# Fitting a minibinder to a helical face of a rubrerythrin-domain protein

The surface this binder covers is formed mainly by two helical stretches of the target and its C-terminal tail. It mixes exposed nonpolar and aromatic side chains with charged and polar ones. The target is a rubrerythrin diiron-binding domain-containing protein from a Gemmatimonadota bacterium, and the binder is a helical minibinder of 91 residues. All structures and binding effects here are model predictions, so experiments might show something different.

Target sequence: MPFVTIREILHKVEGFHEEFGTRLQAAEKTATNSEAKMVLGFLGNHQRELAGLLATMDKESPETISTLNEWVQFDTEVEDPREFLRGFSVESDWSSREVVEAANKLDVCLFCLYKGLAKGSSTPKAQRLFARLARMEMDHQKARQTNQGYY

Starting binder: MDKEDEDEIFEEFKSVVKKFFKKGGSNSRAIYLAYEFFYVFVMLRKFREGKMSDEDKPSVIKIIEKLIKEAPPGHPEGHDLLKEILKFIKE

At the start, the binder's first helix lies against target Met38, Val39 and Phe42. Its second helix does most of the covering, from target Asp139 and His140 at one end to Glu35, Tyr150 and Tyr151 at the other. Each design is made from the running best and compared with it.

## 1. Lysine 23 to asparagine, glycine 24 to tyrosine, serine 28 to tyrosine, phenylalanine 38 to valine

Following these four swaps, the complex shows greatly impaired predicted binding, with no reliable placement of the binder. Binder Lys23 and Gly24 only graze the target, but Ser28 hydrogen-bonds to target Asp139, and Phe38 nestles among target Glu35, Met38, Val39, Ser96 and Tyr151. Valine probably underfills that site, though no one swap can be blamed.

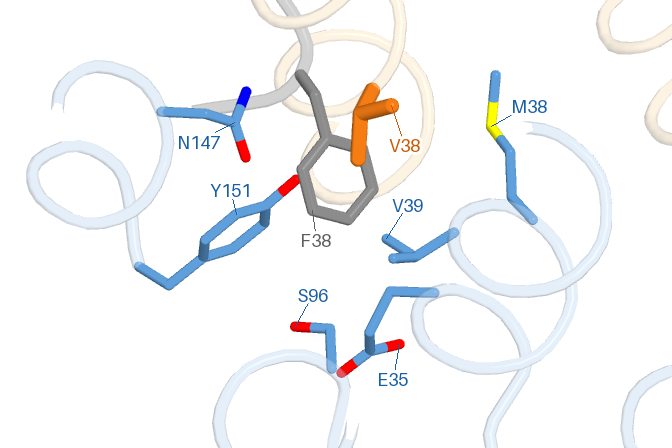
Binder phenylalanine 38 to valine near target Met38, Val39 and Tyr151, with the old side chain gray, the new one orange and target residues blue. Here and below, any dashes link polar atoms that lie close in one sampled model; the discussion ignores those that don't recur across predictions.

## 2. Serine 59 to histidine

Carrying histidine 59, the binder is predicted to attach more firmly. The serine, in the third helix, only brushes target Gln148. The longer imidazole hydrogen-bonds to target Asn147 and rests against Tyr150, while binder Lys46 gains hydrogen bonds to the backbone of target Tyr150 and Tyr151. A better hold on the tail seems to outweigh the lost contact between binder Tyr32 and target Thr146. This design becomes the running best.

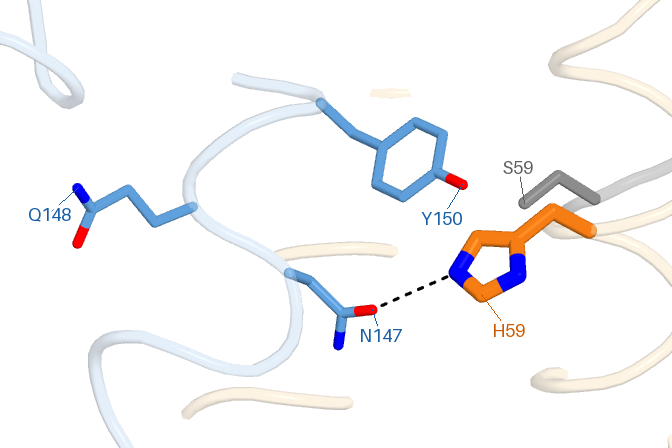
Binder serine 59 to histidine, with target Asn147, Gln148 and Tyr150.

## 3. Lysine 14 to leucine, glycine 24 to arginine, serine 26 to aspartate, tyrosine 39 to aspartate

Binding under these swaps is predicted to be severely impaired, and no dependable complex emerges. In the running best, binder Lys14 touches target Met38, Ser26 makes a backbone hydrogen bond with target His140, and Tyr39 lies against target Asn147, Tyr150 and Tyr151. Burying an aspartate beside those rings could be costly, but the effects cannot be separated.

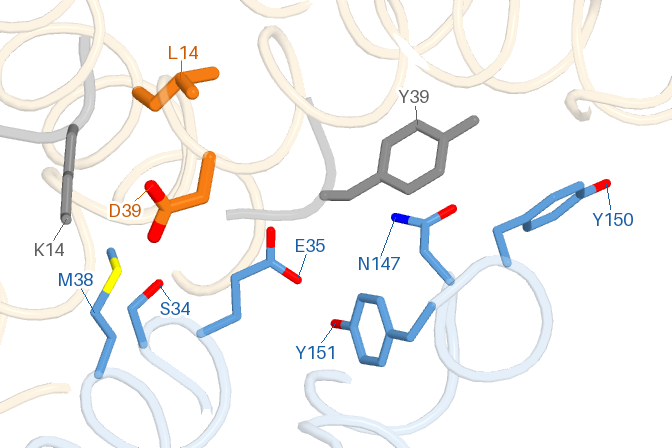
Binder tyrosine 39 to aspartate and lysine 14 to leucine, laid onto the earlier pose near target Met38, Asn147, Tyr150 and Tyr151.

## 4. Lysine 14 to glutamine

Following this swap alone, the complex shows much weaker predicted binding and has no well-defined arrangement. Lysine 14, in the binder's first helix, leans on target Met38. Glutamine is shorter and uncharged, but so modest a contact hardly explains so large an effect.

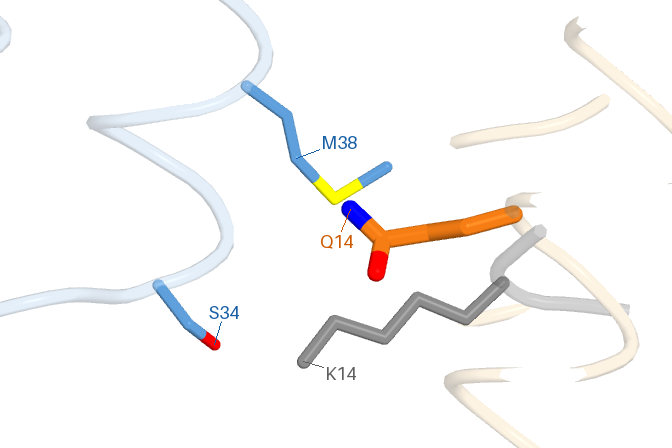
Binder lysine 14 to glutamine, laid onto the earlier pose beside target Ser34 and Met38.

## 5. Lysine 14 to asparagine

With asparagine 14, the binder is expected to attach far less firmly, again without a trustworthy placement. Asparagine has less reach toward target Met38 and suits a helix poorly. Every replacement tried here removes a positive charge, which may matter, but the cause remains uncertain.

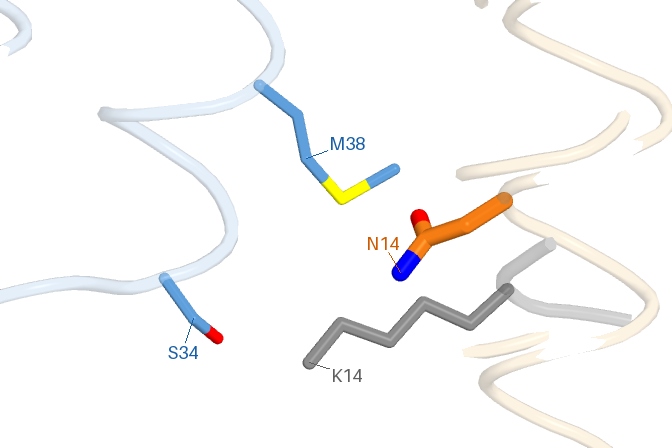
Binder lysine 14 to asparagine, laid onto the earlier pose beside target Ser34 and Met38.

## 6. Glutamate 36 to proline

Binding with proline 36 is predicted to be greatly impaired, leaving the binder's position unresolved. The glutamate makes only glancing contact with target Asn147, but it sits midway along the binder's second helix. Proline lacks a backbone amide hydrogen and could distort this main binding helix.

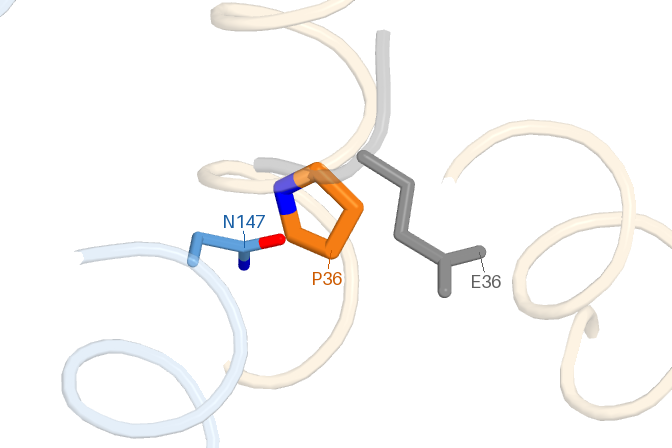
Binder glutamate 36 to proline, with target Asn147.

## 7. Glutamate 36 to leucine

Following the swap to leucine, the complex also shows sharply impaired predicted binding, with no credible docking. Leucine is comfortable in helices, so helix breaking cannot account for both results. The position may need a polar or acidic group near target Asn147, though the faint original contact is little evidence.

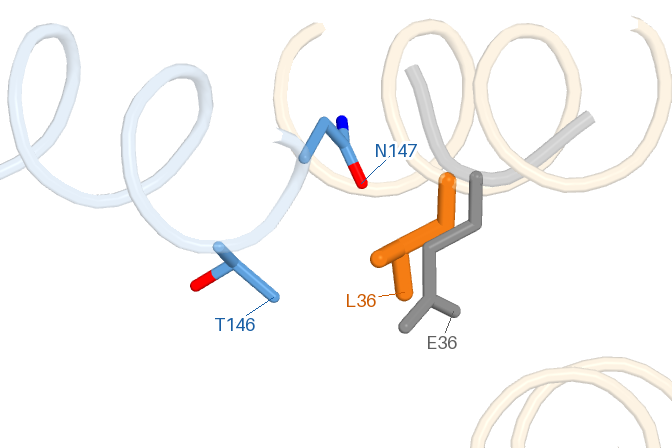
Binder glutamate 36 to leucine, with target Thr146 and Asn147.

## 8. Phenylalanine 21 to leucine, phenylalanine 38 to lysine, tyrosine 39 to lysine, lysine 46 to tyrosine

Carrying these swaps, the binder is predicted to attach much less firmly and finds no convincing site. It gives up three aromatic rings that meet the target around Met38, Phe42 and Tyr151, along with the lysine that hydrogen-bonds to the target's tail. Putting charges against largely nonpolar surface is a plausible cause, but is not tested separately.

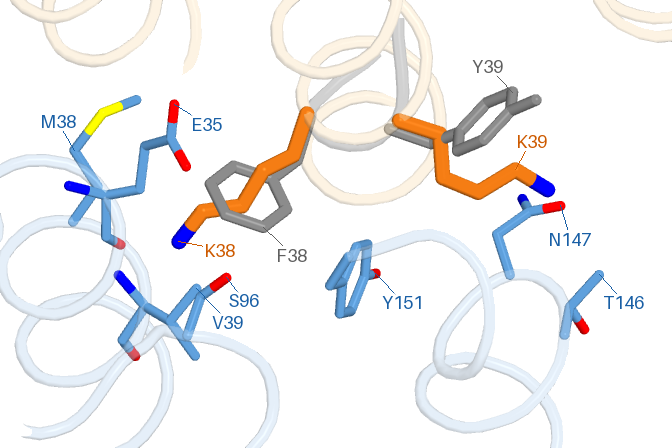
Binder phenylalanine 38 and tyrosine 39 to lysine, laid onto the earlier pose near target Met38, Val39, Asn147 and Tyr151.

## 9. Phenylalanine 41 to tyrosine

Binding with tyrosine 41 is predicted to improve. The ring, on the second helix, meets target Glu35 and Met38 just as before, and the added hydroxyl may suit this partly polar edge. Binder Glu36 gains a hydrogen bond to target Asn147, while binder Lys14 and Tyr32 lose touch with target Met38 and Lys142, respectively. The local contacts leave the gain unexplained, but this is the new running best.

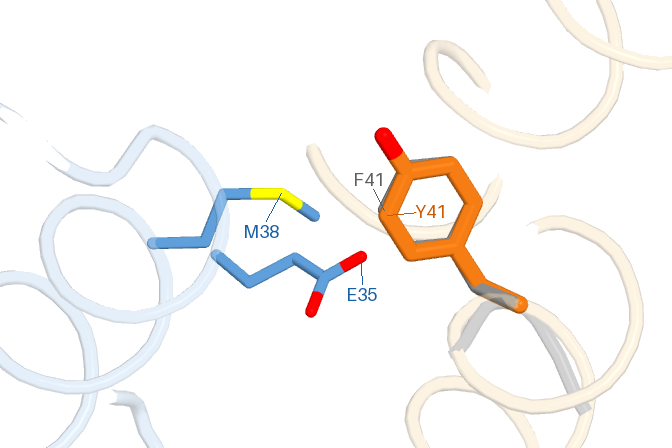
Binder phenylalanine 41 to tyrosine, with target Glu35 and Met38.

## 10. Phenylalanine 38 to histidine

Following this swap, the complex shows impaired predicted binding. Histidine keeps most of the phenylalanine's neighbours and adds hydrogen bonds to target Tyr151 and the backbone of target Glu35, but it no longer reaches target Ser96. Among other small shifts, binder Val17 leaves target Met38 and binder Phe21 leaves target Val39. The new bonds apparently do not repay the burial of a smaller, more polar ring.

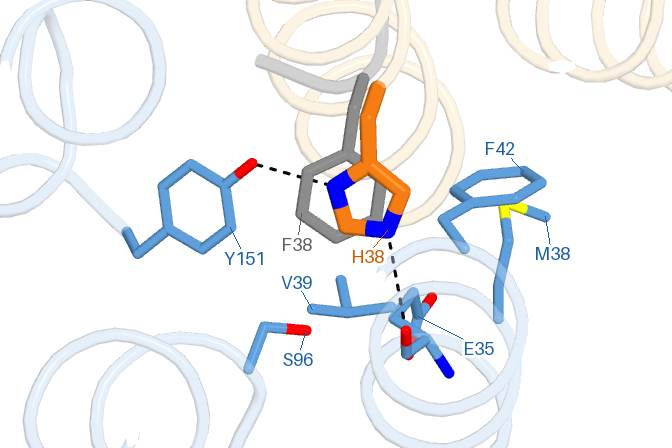
Binder phenylalanine 38 to histidine, among target Glu35, Met38, Val39, Ser96 and Tyr151.

## 11. Phenylalanine 21 to alanine

Carrying alanine 21, the binder is expected to attach far less firmly, and its placement becomes uncertain. The phenylalanine projects from the first helix across target Met38, Val39 and Phe42. A methyl group cannot span that hydrophobic patch, which probably costs the helix its main anchor.

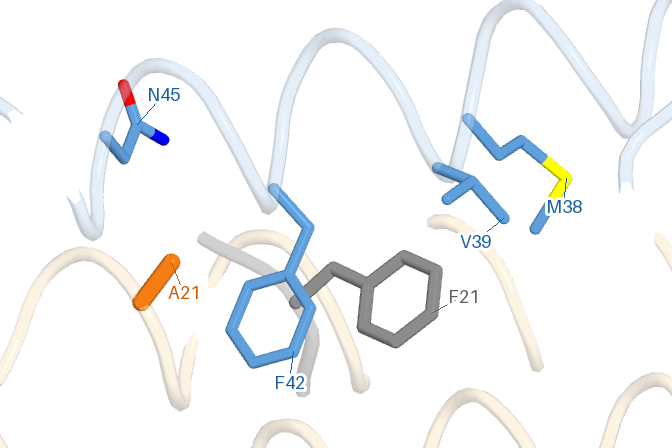
Binder phenylalanine 21 to alanine, laid onto the earlier pose beside target Met38, Val39 and Phe42.

## 12. Valine 17 to glutamate, phenylalanine 21 to aspartate, alanine 34 to leucine, tyrosine 41 to histidine

Binding under these swaps is predicted to be severely impaired, with no reliable complex. Binder Val17, Phe21 and Tyr41 all touch target Met38, and binder Ala34 sits against target Phe42. Two acids now face a greasy patch and leucine may crowd it, but their individual costs are unknown.

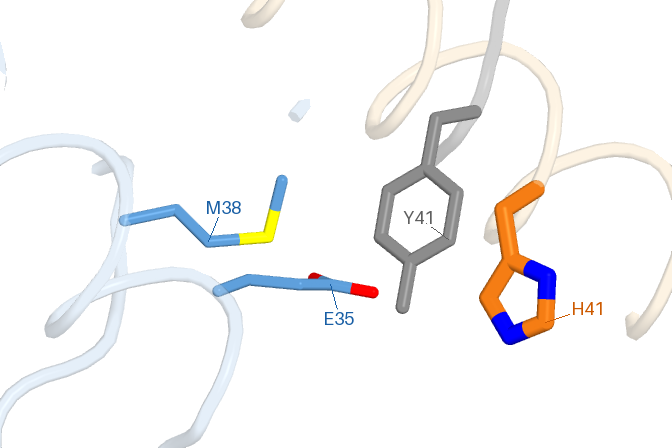
Binder tyrosine 41 to histidine, laid onto the earlier pose beside target Glu35 and Met38.

## 13. Phenylalanine 21 to asparagine

Following this swap, the complex shows greatly weakened predicted binding and no settled geometry. A small polar amide is a poor match for target Met38, Val39 and Phe42. Together with the alanine result, this suggests that the position needs a broad hydrophobic face.

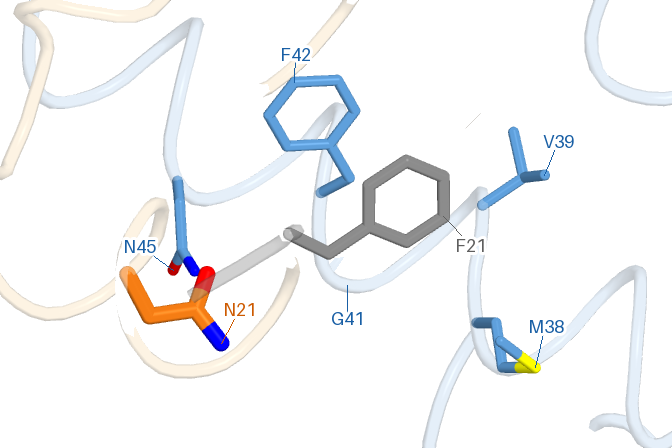
Binder phenylalanine 21 to asparagine, laid onto the earlier pose beside target Met38, Val39 and Phe42.

## 14. Phenylalanine 38 to tyrosine

With tyrosine 38, the binder is predicted to attach much less firmly and cannot be placed with assurance. The phenylalanine already reaches target Ser96, between Val39 and Tyr151, so an extra hydroxyl may find no room. Since histidine also does worse, this site seems selective for both size and nonpolar character.

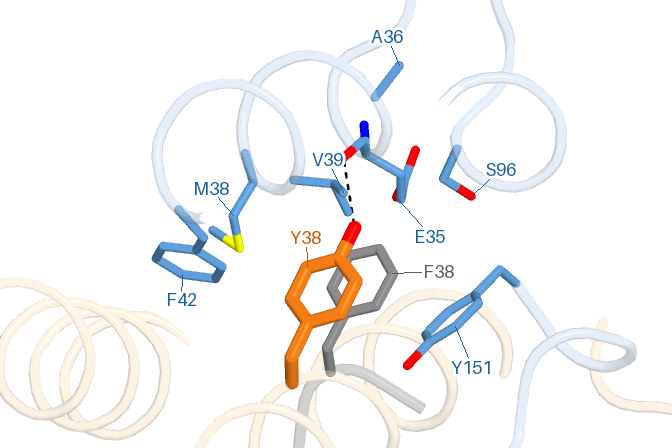
Binder phenylalanine 38 to tyrosine, among target Glu35, Met38, Val39, Ser96 and Tyr151.

## 15. Tyrosine 39 to alanine

Binding with alanine 39 is predicted to improve. Alanine still touches target Asn147 and Tyr151 but not Tyr150, which now meets binder Met43 and Ile63. Binder Tyr35 gains a backbone hydrogen bond with target Tyr151, although binder Glu36 loses its bond to target Asn147. A small, uncharged side chain probably lets the tail settle more snugly. This design becomes the running best.

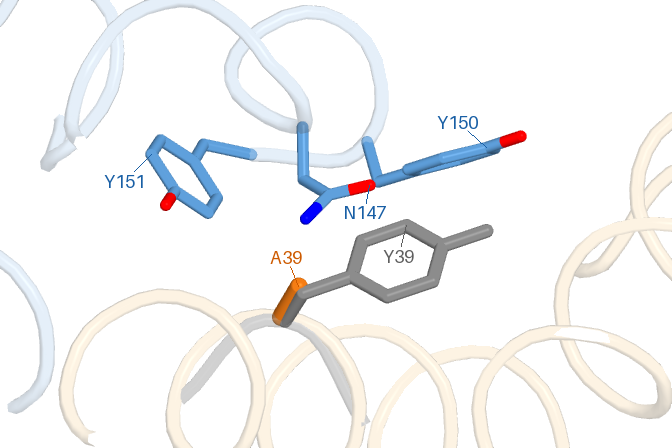
Binder tyrosine 39 to alanine, with target Asn147, Tyr150 and Tyr151.

## 16. Tyrosine 32 to glutamine

Following this swap, the complex shows greatly impaired predicted binding. Glutamine touches target Ala143 as the tyrosine does, but the whole binder shifts. Binder Val17, Lys18 and Phe21 all leave target Met38, with Val17 moving to target Phe42 and Phe21 to target His46. The ring may help hold the second helix in register, something its local contact does not reveal.

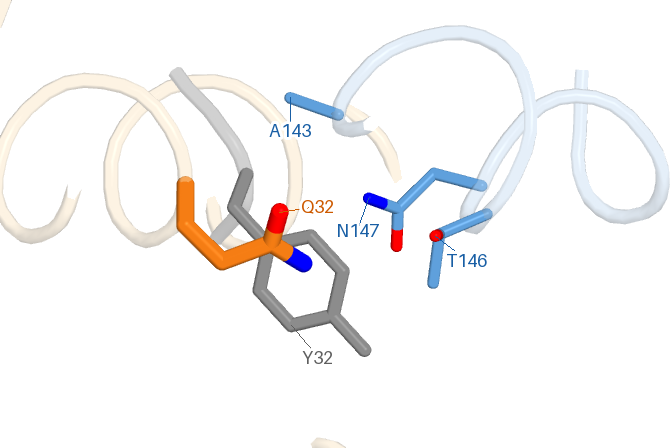
Binder tyrosine 32 to glutamine, with target Ala143, Thr146 and Asn147.

## 17. Isoleucine 31 to tyrosine, tyrosine 35 to leucine, methionine 43 to glutamine, aspartate 56 to glutamate

Carrying these four swaps, the binder is predicted to attach more firmly. Binder Tyr31 keeps the isoleucine's contacts with target Phe42, His140 and Ala143, reaches target His46 and Arg144, and hydrogen-bonds to the arginine. Binder Leu35 still covers target Phe42, Ala143 and Arg144, and touches Tyr151 without the earlier hydrogen bond. Its smaller size may make room for the new ring.

Binder Gln43 stays against target Tyr150 and bonds to its backbone, as binder Lys46 ceases to. Binder Glu56 drops the aspartate's contact with that tyrosine, while Val60 picks one up. Binder Ser28 and Glu36 gain hydrogen bonds to target His140 and Asn147, respectively. The credit belongs to the set, and all four swaps are kept.

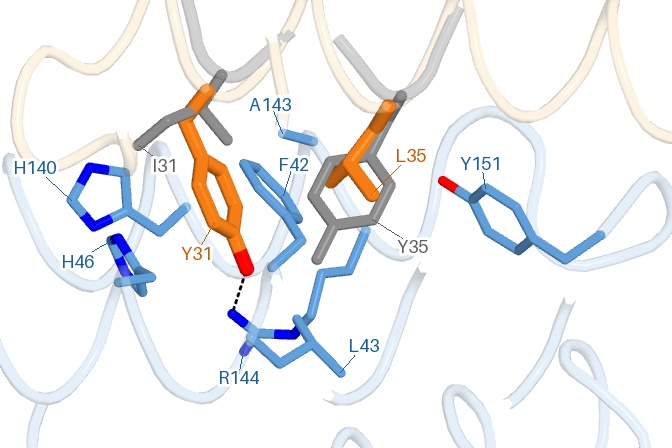
Binder isoleucine 31 to tyrosine and tyrosine 35 to leucine, near target Phe42, His46, His140, Ala143, Arg144 and Tyr151.

## What this target wants from a binder

Design 17, which inherits the swaps of designs 2, 9 and 15, is the best overall. Its modelled interface is well defined, and its predicted binding is far better than that of the start.

Final binder: MDKEDEDEIFEEFKSVVKKFFKKGGSNSRAYYLALEFFAVYVQLRKFREGKMSDEEKPHVIKIIEKLIKEAPPGHPEGHDLLKEILKFIKE

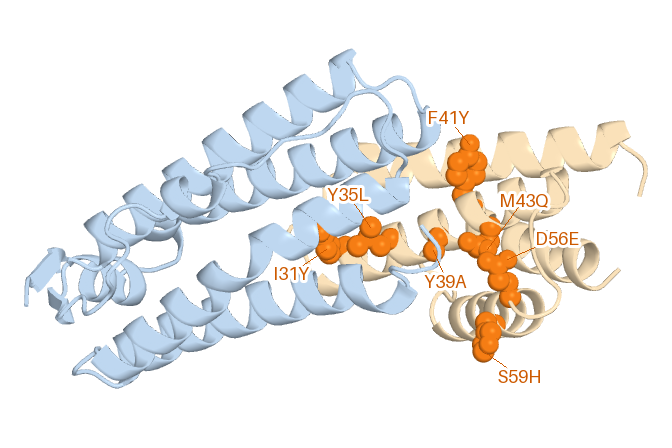
The final complex, with the target pale blue, the binder pale orange and side chains that differ from the start as orange spheres.

The predictions favor a hydrophobic centre over target Met38, Val39 and Phe42, carried by phenylalanines at binder positions 21 and 38 and flanked by Val17 and Ala34. At the edge, they prefer tyrosine at binder position 41, near the salt bridge from binder Arg45 to target Glu35. Along target His140 to Arg144, they favor keeping binder Tyr32 and support Tyr31 and Leu35 as part of a combined change.

The target's tail appears to want room and well-placed polar partners. A small residue at binder position 39 and histidine at 59 each help, and in the final model target Tyr150 rests against binder Gln43, His59, Val60 and Ile63.

The predictions argue against small or polar residues at binder position 21, and against even close aromatic relatives of phenylalanine at 38. They also favor leaving binder Lys14 and Glu36 alone, since every replacement tried does badly despite their modest contacts.